A tyrosine on a strand gives this site much of its character: a broad aromatic ring with a polar edge, flanked on neighboring positions by greasy side chains on one side and an arginine on the other. It belongs to a reverse transcriptase-like protein from Planococcaceae, and the sequence used here may be only one domain of that protein. The binder is a small helical protein of 93 residues. Everything said here about structure and binding is a structure prediction model's presumably reasonable guess; nothing has been measured.

The target sequence is: MIQLFTDGASSGSPGTSGIGLFLKGEGHLIHISEPIADTNNHEAEFIALIRGLEEARALGTDFVLAHTDSKTVADAVQAKRTSNRTFQPYVQRLLTLIGTFDQCYVRWIPRKENRAADTLARRAIRTNETFRRSQ

The starting binder sequence is: MSAREREIRERARREVFIVLGDFINAVQDGDPDAEENAGEALREIVEKGHAAITEELLSRANRKSRSPGDRRTLRLLIRVFRRVAREVEEEAQ

The tyrosine is the target's Tyr105. Around it lie Phe63, Val64, Leu65, Gln103, Val106 and Arg107, also on strands, with Met1, Glu26 and Asp102 in loops. The binder lays its first helix across this surface. Phe17 packs on Met1, Phe63, Val64, Leu65, Gln103 and Tyr105, while Glu10 and Arg14 both pack on Tyr105. Asp22 forms a salt bridge with the target's Arg107, and the backbone of Gly21 hydrogen-bonds to Gln3. The third helix brings Arg60 and Lys64 to the target's Asp102. Each trial below changes one or two binder residues and is compared with the current lead, the best design so far.

Trial 1 makes the mutation Leu57→Phe on the third helix. In the starting design, Leu57 makes only light contact with the target's Phe63 and Gln103. Predicted binding is improved, and the mutant becomes the current lead. Phe57 now packs on Gln103, and the larger, flatter side chain probably covers more of the target than leucine does. Nearby, Arg60 gives up its packing on Phe63 but keeps its salt bridge with Asp102.

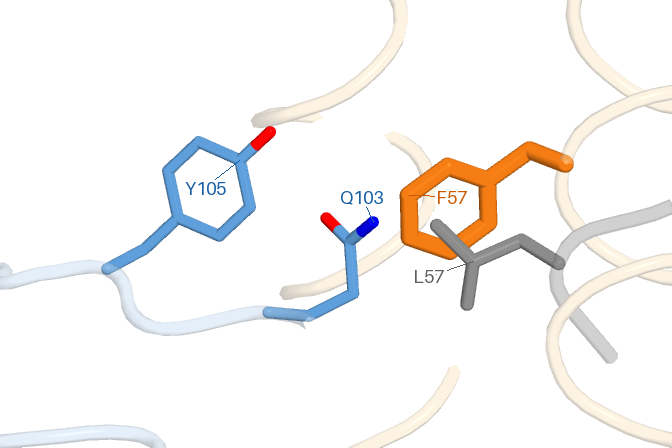
Close-up of Leu57→Phe beside the target's Gln103 and Tyr105, with the old side chain in gray, the new one in orange and the target's residues in blue. In every panel, a dashed line is a polar contact in that particular model; the text goes by what most predictions agree on, which may be fewer bonds.

Trial 2 makes the mutation Ser65→Met, in the loop after the third helix. Ser65 is small and polar, and it only grazes the target's Phe63. The mutant ranks higher than the current lead and replaces it. Met65 packs on both Met1 and Phe63, so the likely gain is nonpolar contact where serine offers little.

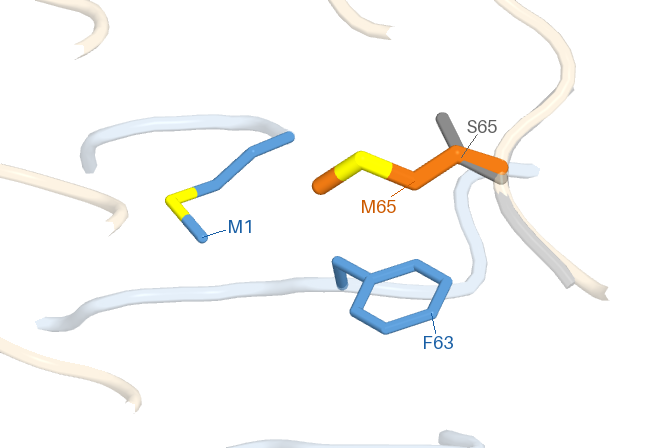
Close-up of Ser65→Met beside the target's Met1 and Phe63.

Trial 3 combines Ile18→Val + Arg60→His. Ile18, on the first helix, packs on the target's Arg107, and Arg60 holds a salt bridge with Asp102. Predicted affinity is essentially unchanged, so the current lead stays. Val18 packs on Tyr105 instead, while His60 packs on Asp102 and hydrogen-bonds to it. That remaining polar contact may make up for the lost salt bridge, although the pair cannot show what each mutation does alone.

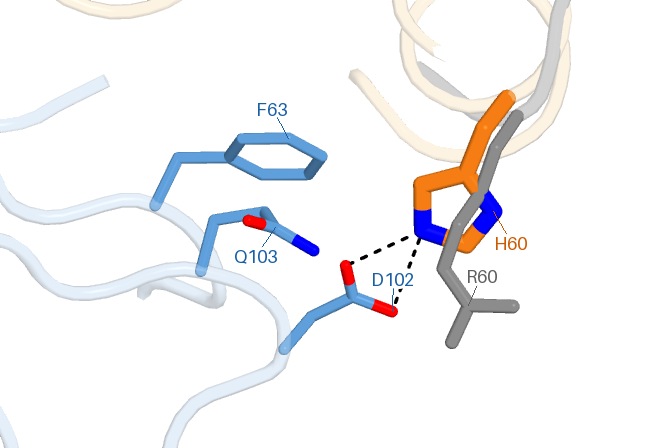
Close-up of Arg60→His beside the target's Phe63, Asp102 and Gln103.

Trial 4 combines Arg13→Met + Arg14→Leu, neighbors on the first helix. Arg13 lightly touches the target's Tyr105. Arg14 packs on the same ring, and its side chain hydrogen-bonds to the backbone of Val106. Predicted binding is greatly reduced, and the current lead stays. Leu14 still packs on Tyr105 but cannot make the hydrogen bond, a plausible cause of the loss. Met13 touches the tyrosine as lightly as arginine did.

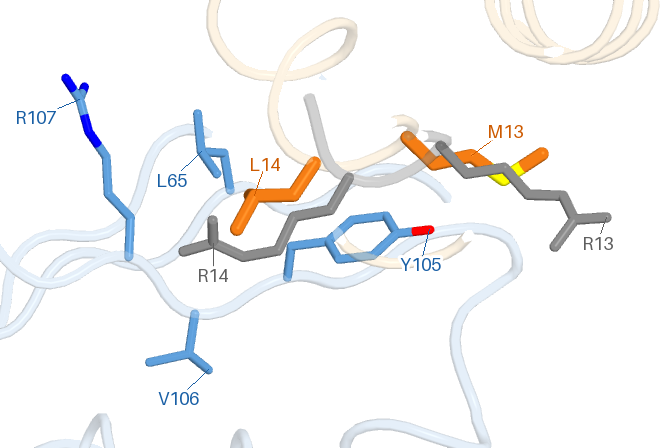
Close-up of Arg13→Met + Arg14→Leu beside the target's Leu65, Tyr105, Val106 and Arg107.

Trial 5 makes Arg14→Leu alone, again removing the side chain that packs on Tyr105 and hydrogen-bonds to the backbone of Val106. The mutant ranks far lower than the current lead, which is kept. This one mutation is therefore enough for a large predicted loss. Leu14 keeps the packing on Tyr105, so nonpolar contact alone does not seem to replace arginine's polar group. Contacts elsewhere go too, including Asp22's salt bridge with Arg107.

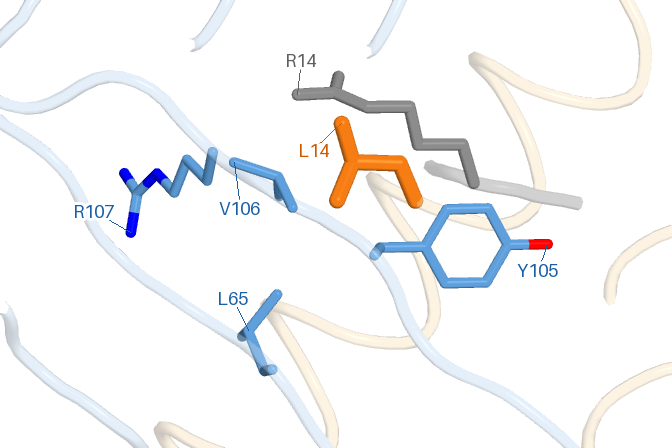
Close-up of Arg14→Leu beside the target's Leu65, Tyr105, Val106 and Arg107.

Trial 6 combines Ile18→Met + Gly21→Tyr. Ile18 packs on the target's Arg107, and Gly21 has no side chain but offers a backbone hydrogen bond to Gln3. Predicted affinity falls sharply, and the current lead stays. Tyr21 gains contacts of its own, packing on Met1, Gln3, Leu65 and His67 and hydrogen-bonding to Gln3. Met18 moves its packing to Leu65. Meanwhile Phe17 loses Phe63 and Val64, and Asp22 loses Arg107. The bulk placed at a glycine probably disturbs these neighbors, though the two mutations are not separated.

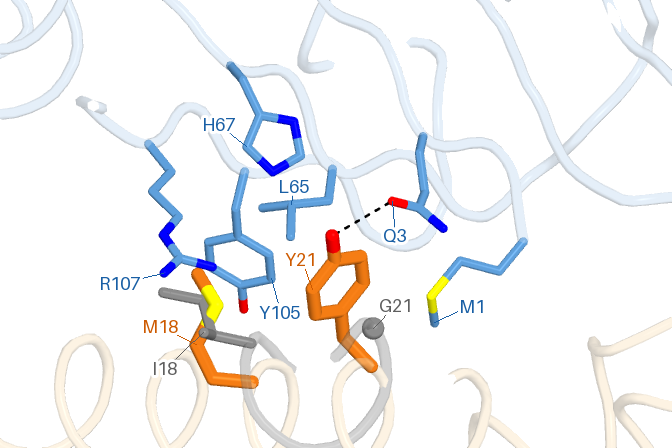
Close-up of Ile18→Met + Gly21→Tyr beside the target's Met1, Gln3, Leu65, His67, Tyr105 and Arg107.

Trial 7 combines Phe17→Asn + Leu20→Ile. Phe17 reaches six target residues, from Met1 through Phe63, Val64 and Leu65 to Gln103 and Tyr105, while Leu20 packs on Met1. Predicted binding is much weaker, and the current lead is unchanged. Asn17 packs on Tyr105 alone, whereas Ile20 still packs on Met1. Putting a small polar side chain where a large aromatic one covered a greasy surface is the likelier cause, but the trial does not isolate it.

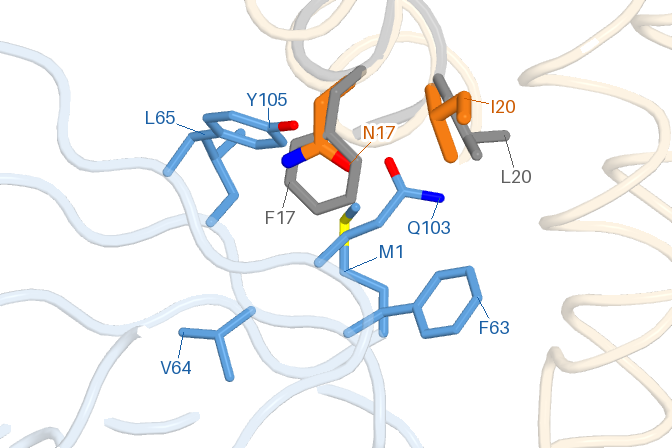
Close-up of Phe17→Asn + Leu20→Ile beside the target's Met1, Phe63, Val64, Leu65, Gln103 and Tyr105.

Trial 8 makes the mutation Lys64→Arg on the third helix. In the current lead, Lys64 packs on the target's Phe63 and Asp102. Predicted binding is about the same, and the lead stays. Arg64 keeps both contacts and adds a salt bridge with Asp102. Since both side chains are long and positively charged, either probably suits a spot beside an acidic residue.

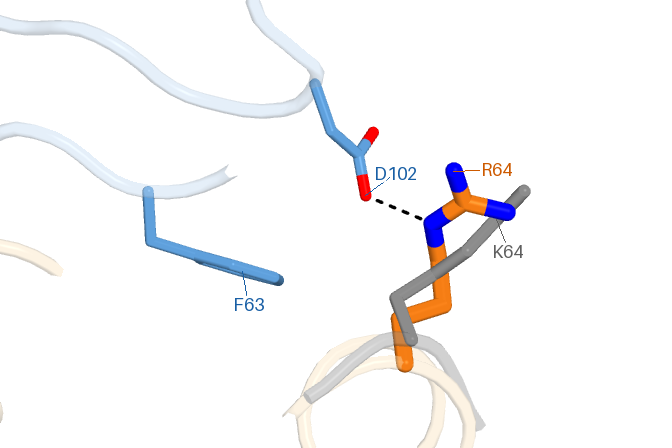
Close-up of Lys64→Arg beside the target's Phe63 and Asp102.

Trial 9 makes the mutation Asp70→Glu on the fourth helix. The side chain of Asp70 hydrogen-bonds to the backbone of the target's Met1, although it sits near Glu26, which carries the same negative charge. Predicted binding is reduced, and the current lead stays. Glu70 keeps the hydrogen bond and the awkward neighbor alike, so its own contacts do not explain the drop. The extra length may simply fit less well.

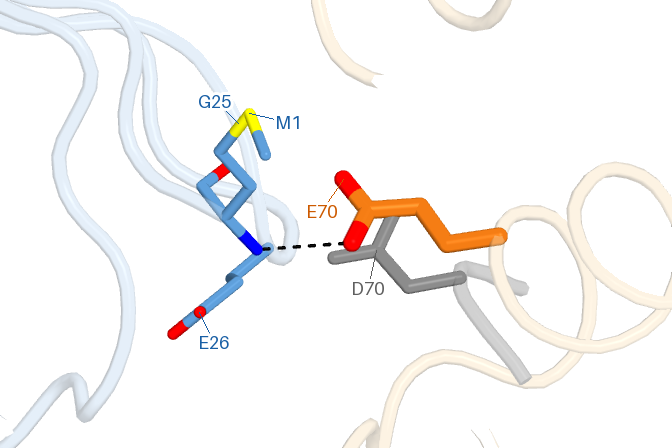
Close-up of Asp70→Glu beside the target's Met1, Gly25 and Glu26.

Trial 10 makes the mutation Ile24→Val near the end of the first helix, where Ile24 packs on the target's Met1. The mutant ranks level with the current lead and is not carried forward. Val24 still packs on Met1. The two side chains differ little in size and are both nonpolar, which probably explains the small effect.

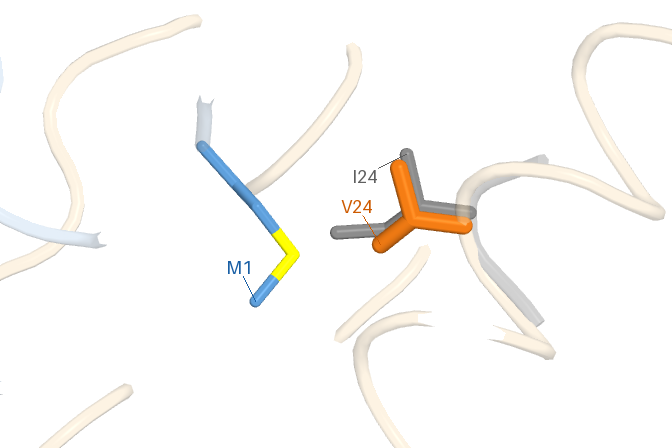
Close-up of Ile24→Val beside the target's Met1.

Trial 11 combines Arg13→Phe + Leu20→Tyr. Arg13 brushes the target's Tyr105, and Leu20 packs on Met1. Predicted affinity drops by a large margin, leaving the current lead in place. Phe13 touches Tyr105 as lightly as before, and Tyr20 still packs on Met1. Met65 loses its packing on Met1, but the listed contacts hardly account for so large a fall. A bulkier, more polar residue at position 20 may be poorly accommodated.

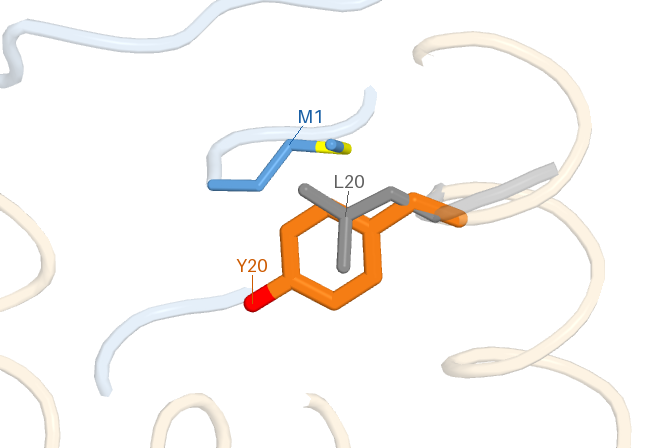
Close-up of Leu20→Tyr beside the target's Met1.

Trial 12 combines Ile18→Val + Gly21→Ile. Once more Ile18 packs on the target's Arg107, and Gly21 supplies its backbone hydrogen bond to Gln3. The mutant ranks far below the current lead, which is retained. Ile21 packs on Met1, Gln3 and Leu65, but the backbone hydrogen bond is gone, as is Arg14's bond to the backbone of Val106. Val18 caused no change alongside Arg60→His, so suspicion falls on the added bulk at position 21.

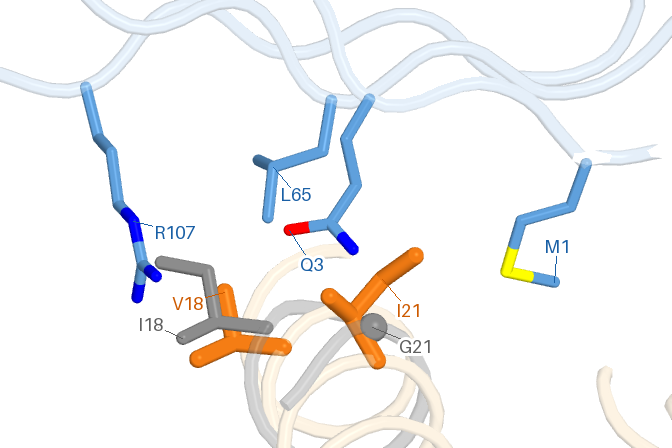
Close-up of Ile18→Val + Gly21→Ile beside the target's Met1, Gln3, Leu65 and Arg107.

Trial 13 combines Ile18→Leu + Asp70→Glu. Ile18 packs on the target's Arg107, and Asp70 hydrogen-bonds to the backbone of Met1 close to Glu26. Predicted binding is strongly reduced, and the current lead stays. Leu18 packs on both Leu65 and Arg107, and Glu70 keeps its hydrogen bond, so the contacts do not explain the result. Asp70→Glu alone cost less, which hints that Leu18 adds to the harm in this pairing.

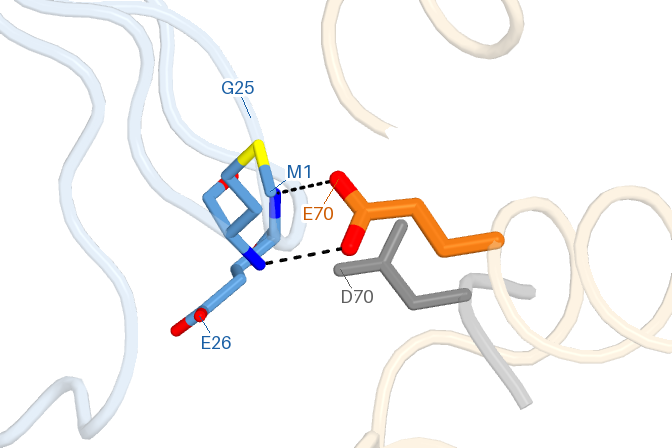
Close-up of Asp70→Glu beside the target's Met1, Gly25 and Glu26.

Trial 14 makes the mutation Arg13→Lys on the first helix, where Arg13 has only slight contact with the target's Tyr105. Predicted binding stays about level, and so does the choice of lead. Lys13 touches the tyrosine just as lightly. The charge is kept and little contact is at stake, which fits the neutral result.

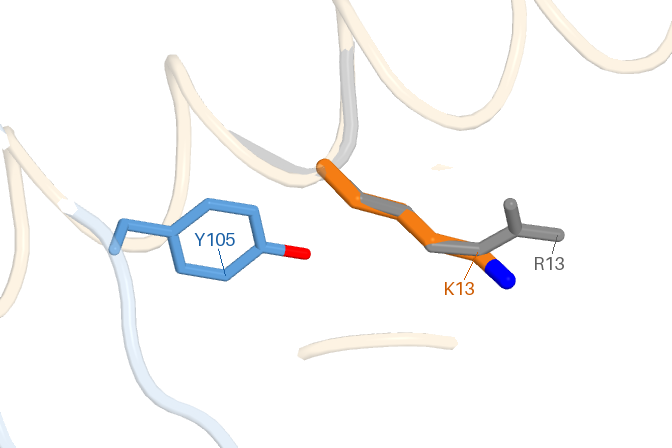
Close-up of Arg13→Lys beside the target's Tyr105.

Trial 15 combines Ile18→Tyr + Ala61→Leu. Ile18 packs on the target's Arg107, while Ala61, on the third helix, lightly touches Phe63. Predicted binding is stronger, and the double mutant becomes the current lead. Tyr18 packs on Leu65 and Arg107, and its side chain hydrogen-bonds to the backbone of Val106. Arg14 gives up its own bond there and packs on Gln78. Leu61 now packs on Phe63. More nonpolar contact probably helps, but the pair leaves the credit undivided.

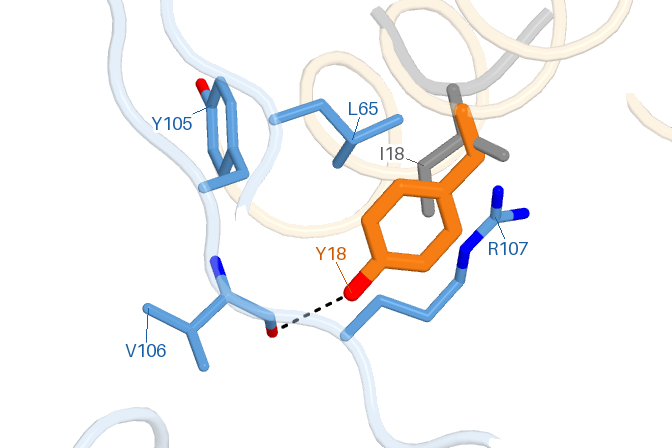
Close-up of Ile18→Tyr beside the target's Leu65, Tyr105, Val106 and Arg107.

Trial 16 makes the mutation Arg60→His in this new lead, where Arg60 only skims the target's Asp102 and Gln103. Predicted affinity falls by a large margin, and the lead stays. His60 packs on Asp62, Phe63 and Asp102, yet Leu20 loses Met1, Met65 loses Phe63, and Lys64 loses its salt bridge with Asp102. The losses around it may outweigh its own gains. The same mutation was neutral beside Val18 in the earlier lead, so its effect seems to depend on the surroundings.

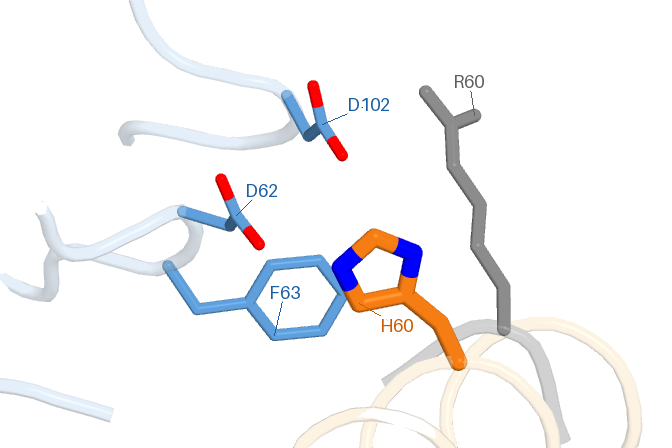
Close-up of Arg60→His beside the target's Asp62, Phe63 and Asp102, with the old binder laid onto the new pose.

Trial 17 makes Arg13→Lys in the current lead, where Arg13 again makes slight contact with the target's Tyr105. Predicted binding is unchanged, and the lead is kept. Lys13 lightly touches Gln103 as well as Tyr105. As before, a swap that preserves positive charge at a lightly used position appears to matter little.

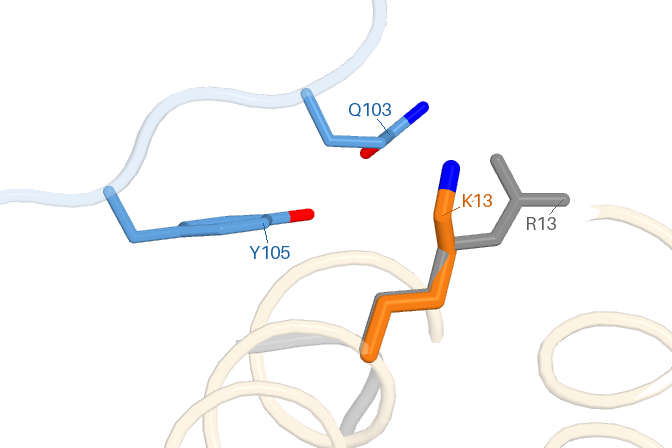
Close-up of Arg13→Lys beside the target's Gln103 and Tyr105.

Trial 18 makes the mutation Tyr18→Gln. Tyr18 packs on the target's Leu65 and Arg107 and hydrogen-bonds to the backbone of Val106. The mutant ranks about equal to the current lead, which remains. Gln18 packs on Arg107 only, but Arg14 regains its hydrogen bond to the backbone of Val106, and Met65 packs on Met1. These gains may offset what the tyrosine gave.

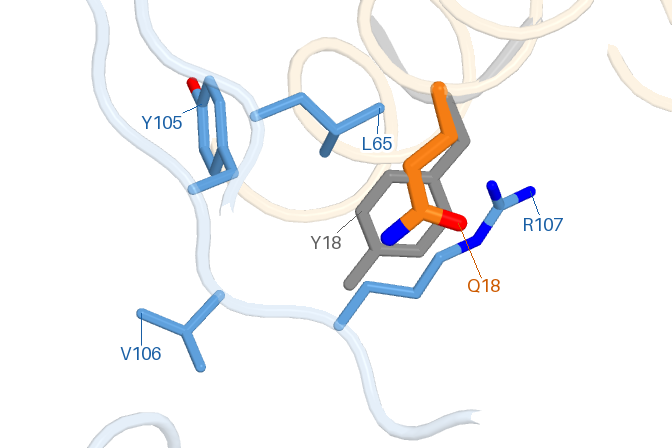
Close-up of Tyr18→Gln beside the target's Leu65, Tyr105, Val106 and Arg107.

Trial 19 combines Arg13→Phe + Lys64→Arg. Arg13 lightly touches the target's Tyr105, and Lys64 packs on Phe63 and forms a salt bridge with Asp102. Predicted affinity neither rises nor falls appreciably, and the current lead stays. Phe13 contacts Tyr105 no more than arginine did, while Arg64 keeps the salt bridge. Preserving the charge opposite Asp102 probably matters more than which basic residue carries it.

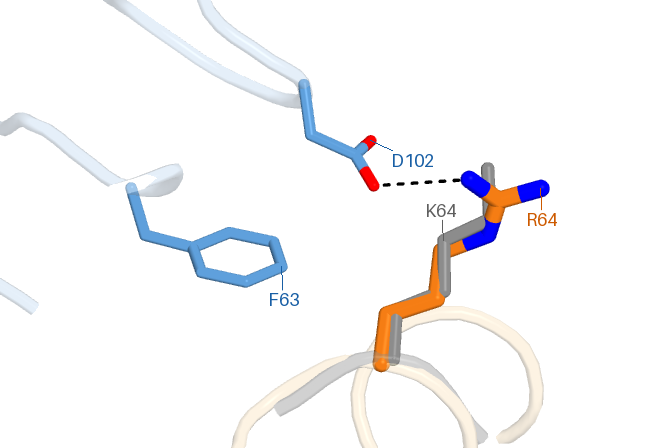
Close-up of Lys64→Arg beside the target's Phe63 and Asp102.

The best design overall is the lead set in trial 15. It carries Leu57→Phe, Ser65→Met, Ile18→Tyr and Ala61→Leu, ranks far higher than the starting design, and has a confidently predicted interface.

The final binder sequence is: MSAREREIRERARREVFYVLGDFINAVQDGDPDAEENAGEALREIVEKGHAAITEEFLSRLNRKMRSPGDRRTLRLLIRVFRRVAREVEEEAQ

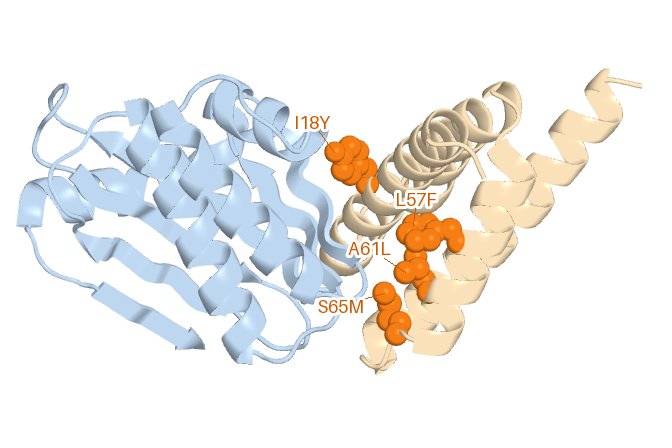
The whole final complex, with the target in pale blue, the binder in pale orange and the side chains that differ from the start as orange spheres.

What the predictions favor for this target is a first helix that combines a greasy face with a few well-placed polar groups. Position 17 appears to want a large aromatic residue over Phe63, Leu65 and Tyr105; asparagine there accompanies a large loss, though in a double mutant. Position 14 has the clearest requirement: arginine should stay, because leucine alone is costly. Its hydrogen bond to Val106 can be handed to Tyr18, so that bond may not be its only role. Position 21 is best left as glycine, since both bulky replacements came with large losses, each in a pair. Leucine is the safe choice at position 20, with tyrosine under suspicion.

On the third helix and the loop after it, the predictions favor filling space: phenylalanine at 57 and methionine at 65 each help alone, and leucine at 61 is part of a winning pair. Position 64 needs a positive charge facing Asp102, from lysine or arginine. Arginine is the safer choice at 60, where histidine is neutral in one setting and harmful in another. At position 70, aspartate is preferred to the longer glutamate.

Other positions are forgiving. Position 13 accepts lysine, position 24 accepts valine, and position 18 tolerates tyrosine or glutamine in the final lead, although leucine there is doubtful. The main things to avoid are bulk at the glycine, loss of the arginine beside Tyr105, and the assumption that a new contact is a gain when neighboring contacts are lost to make it.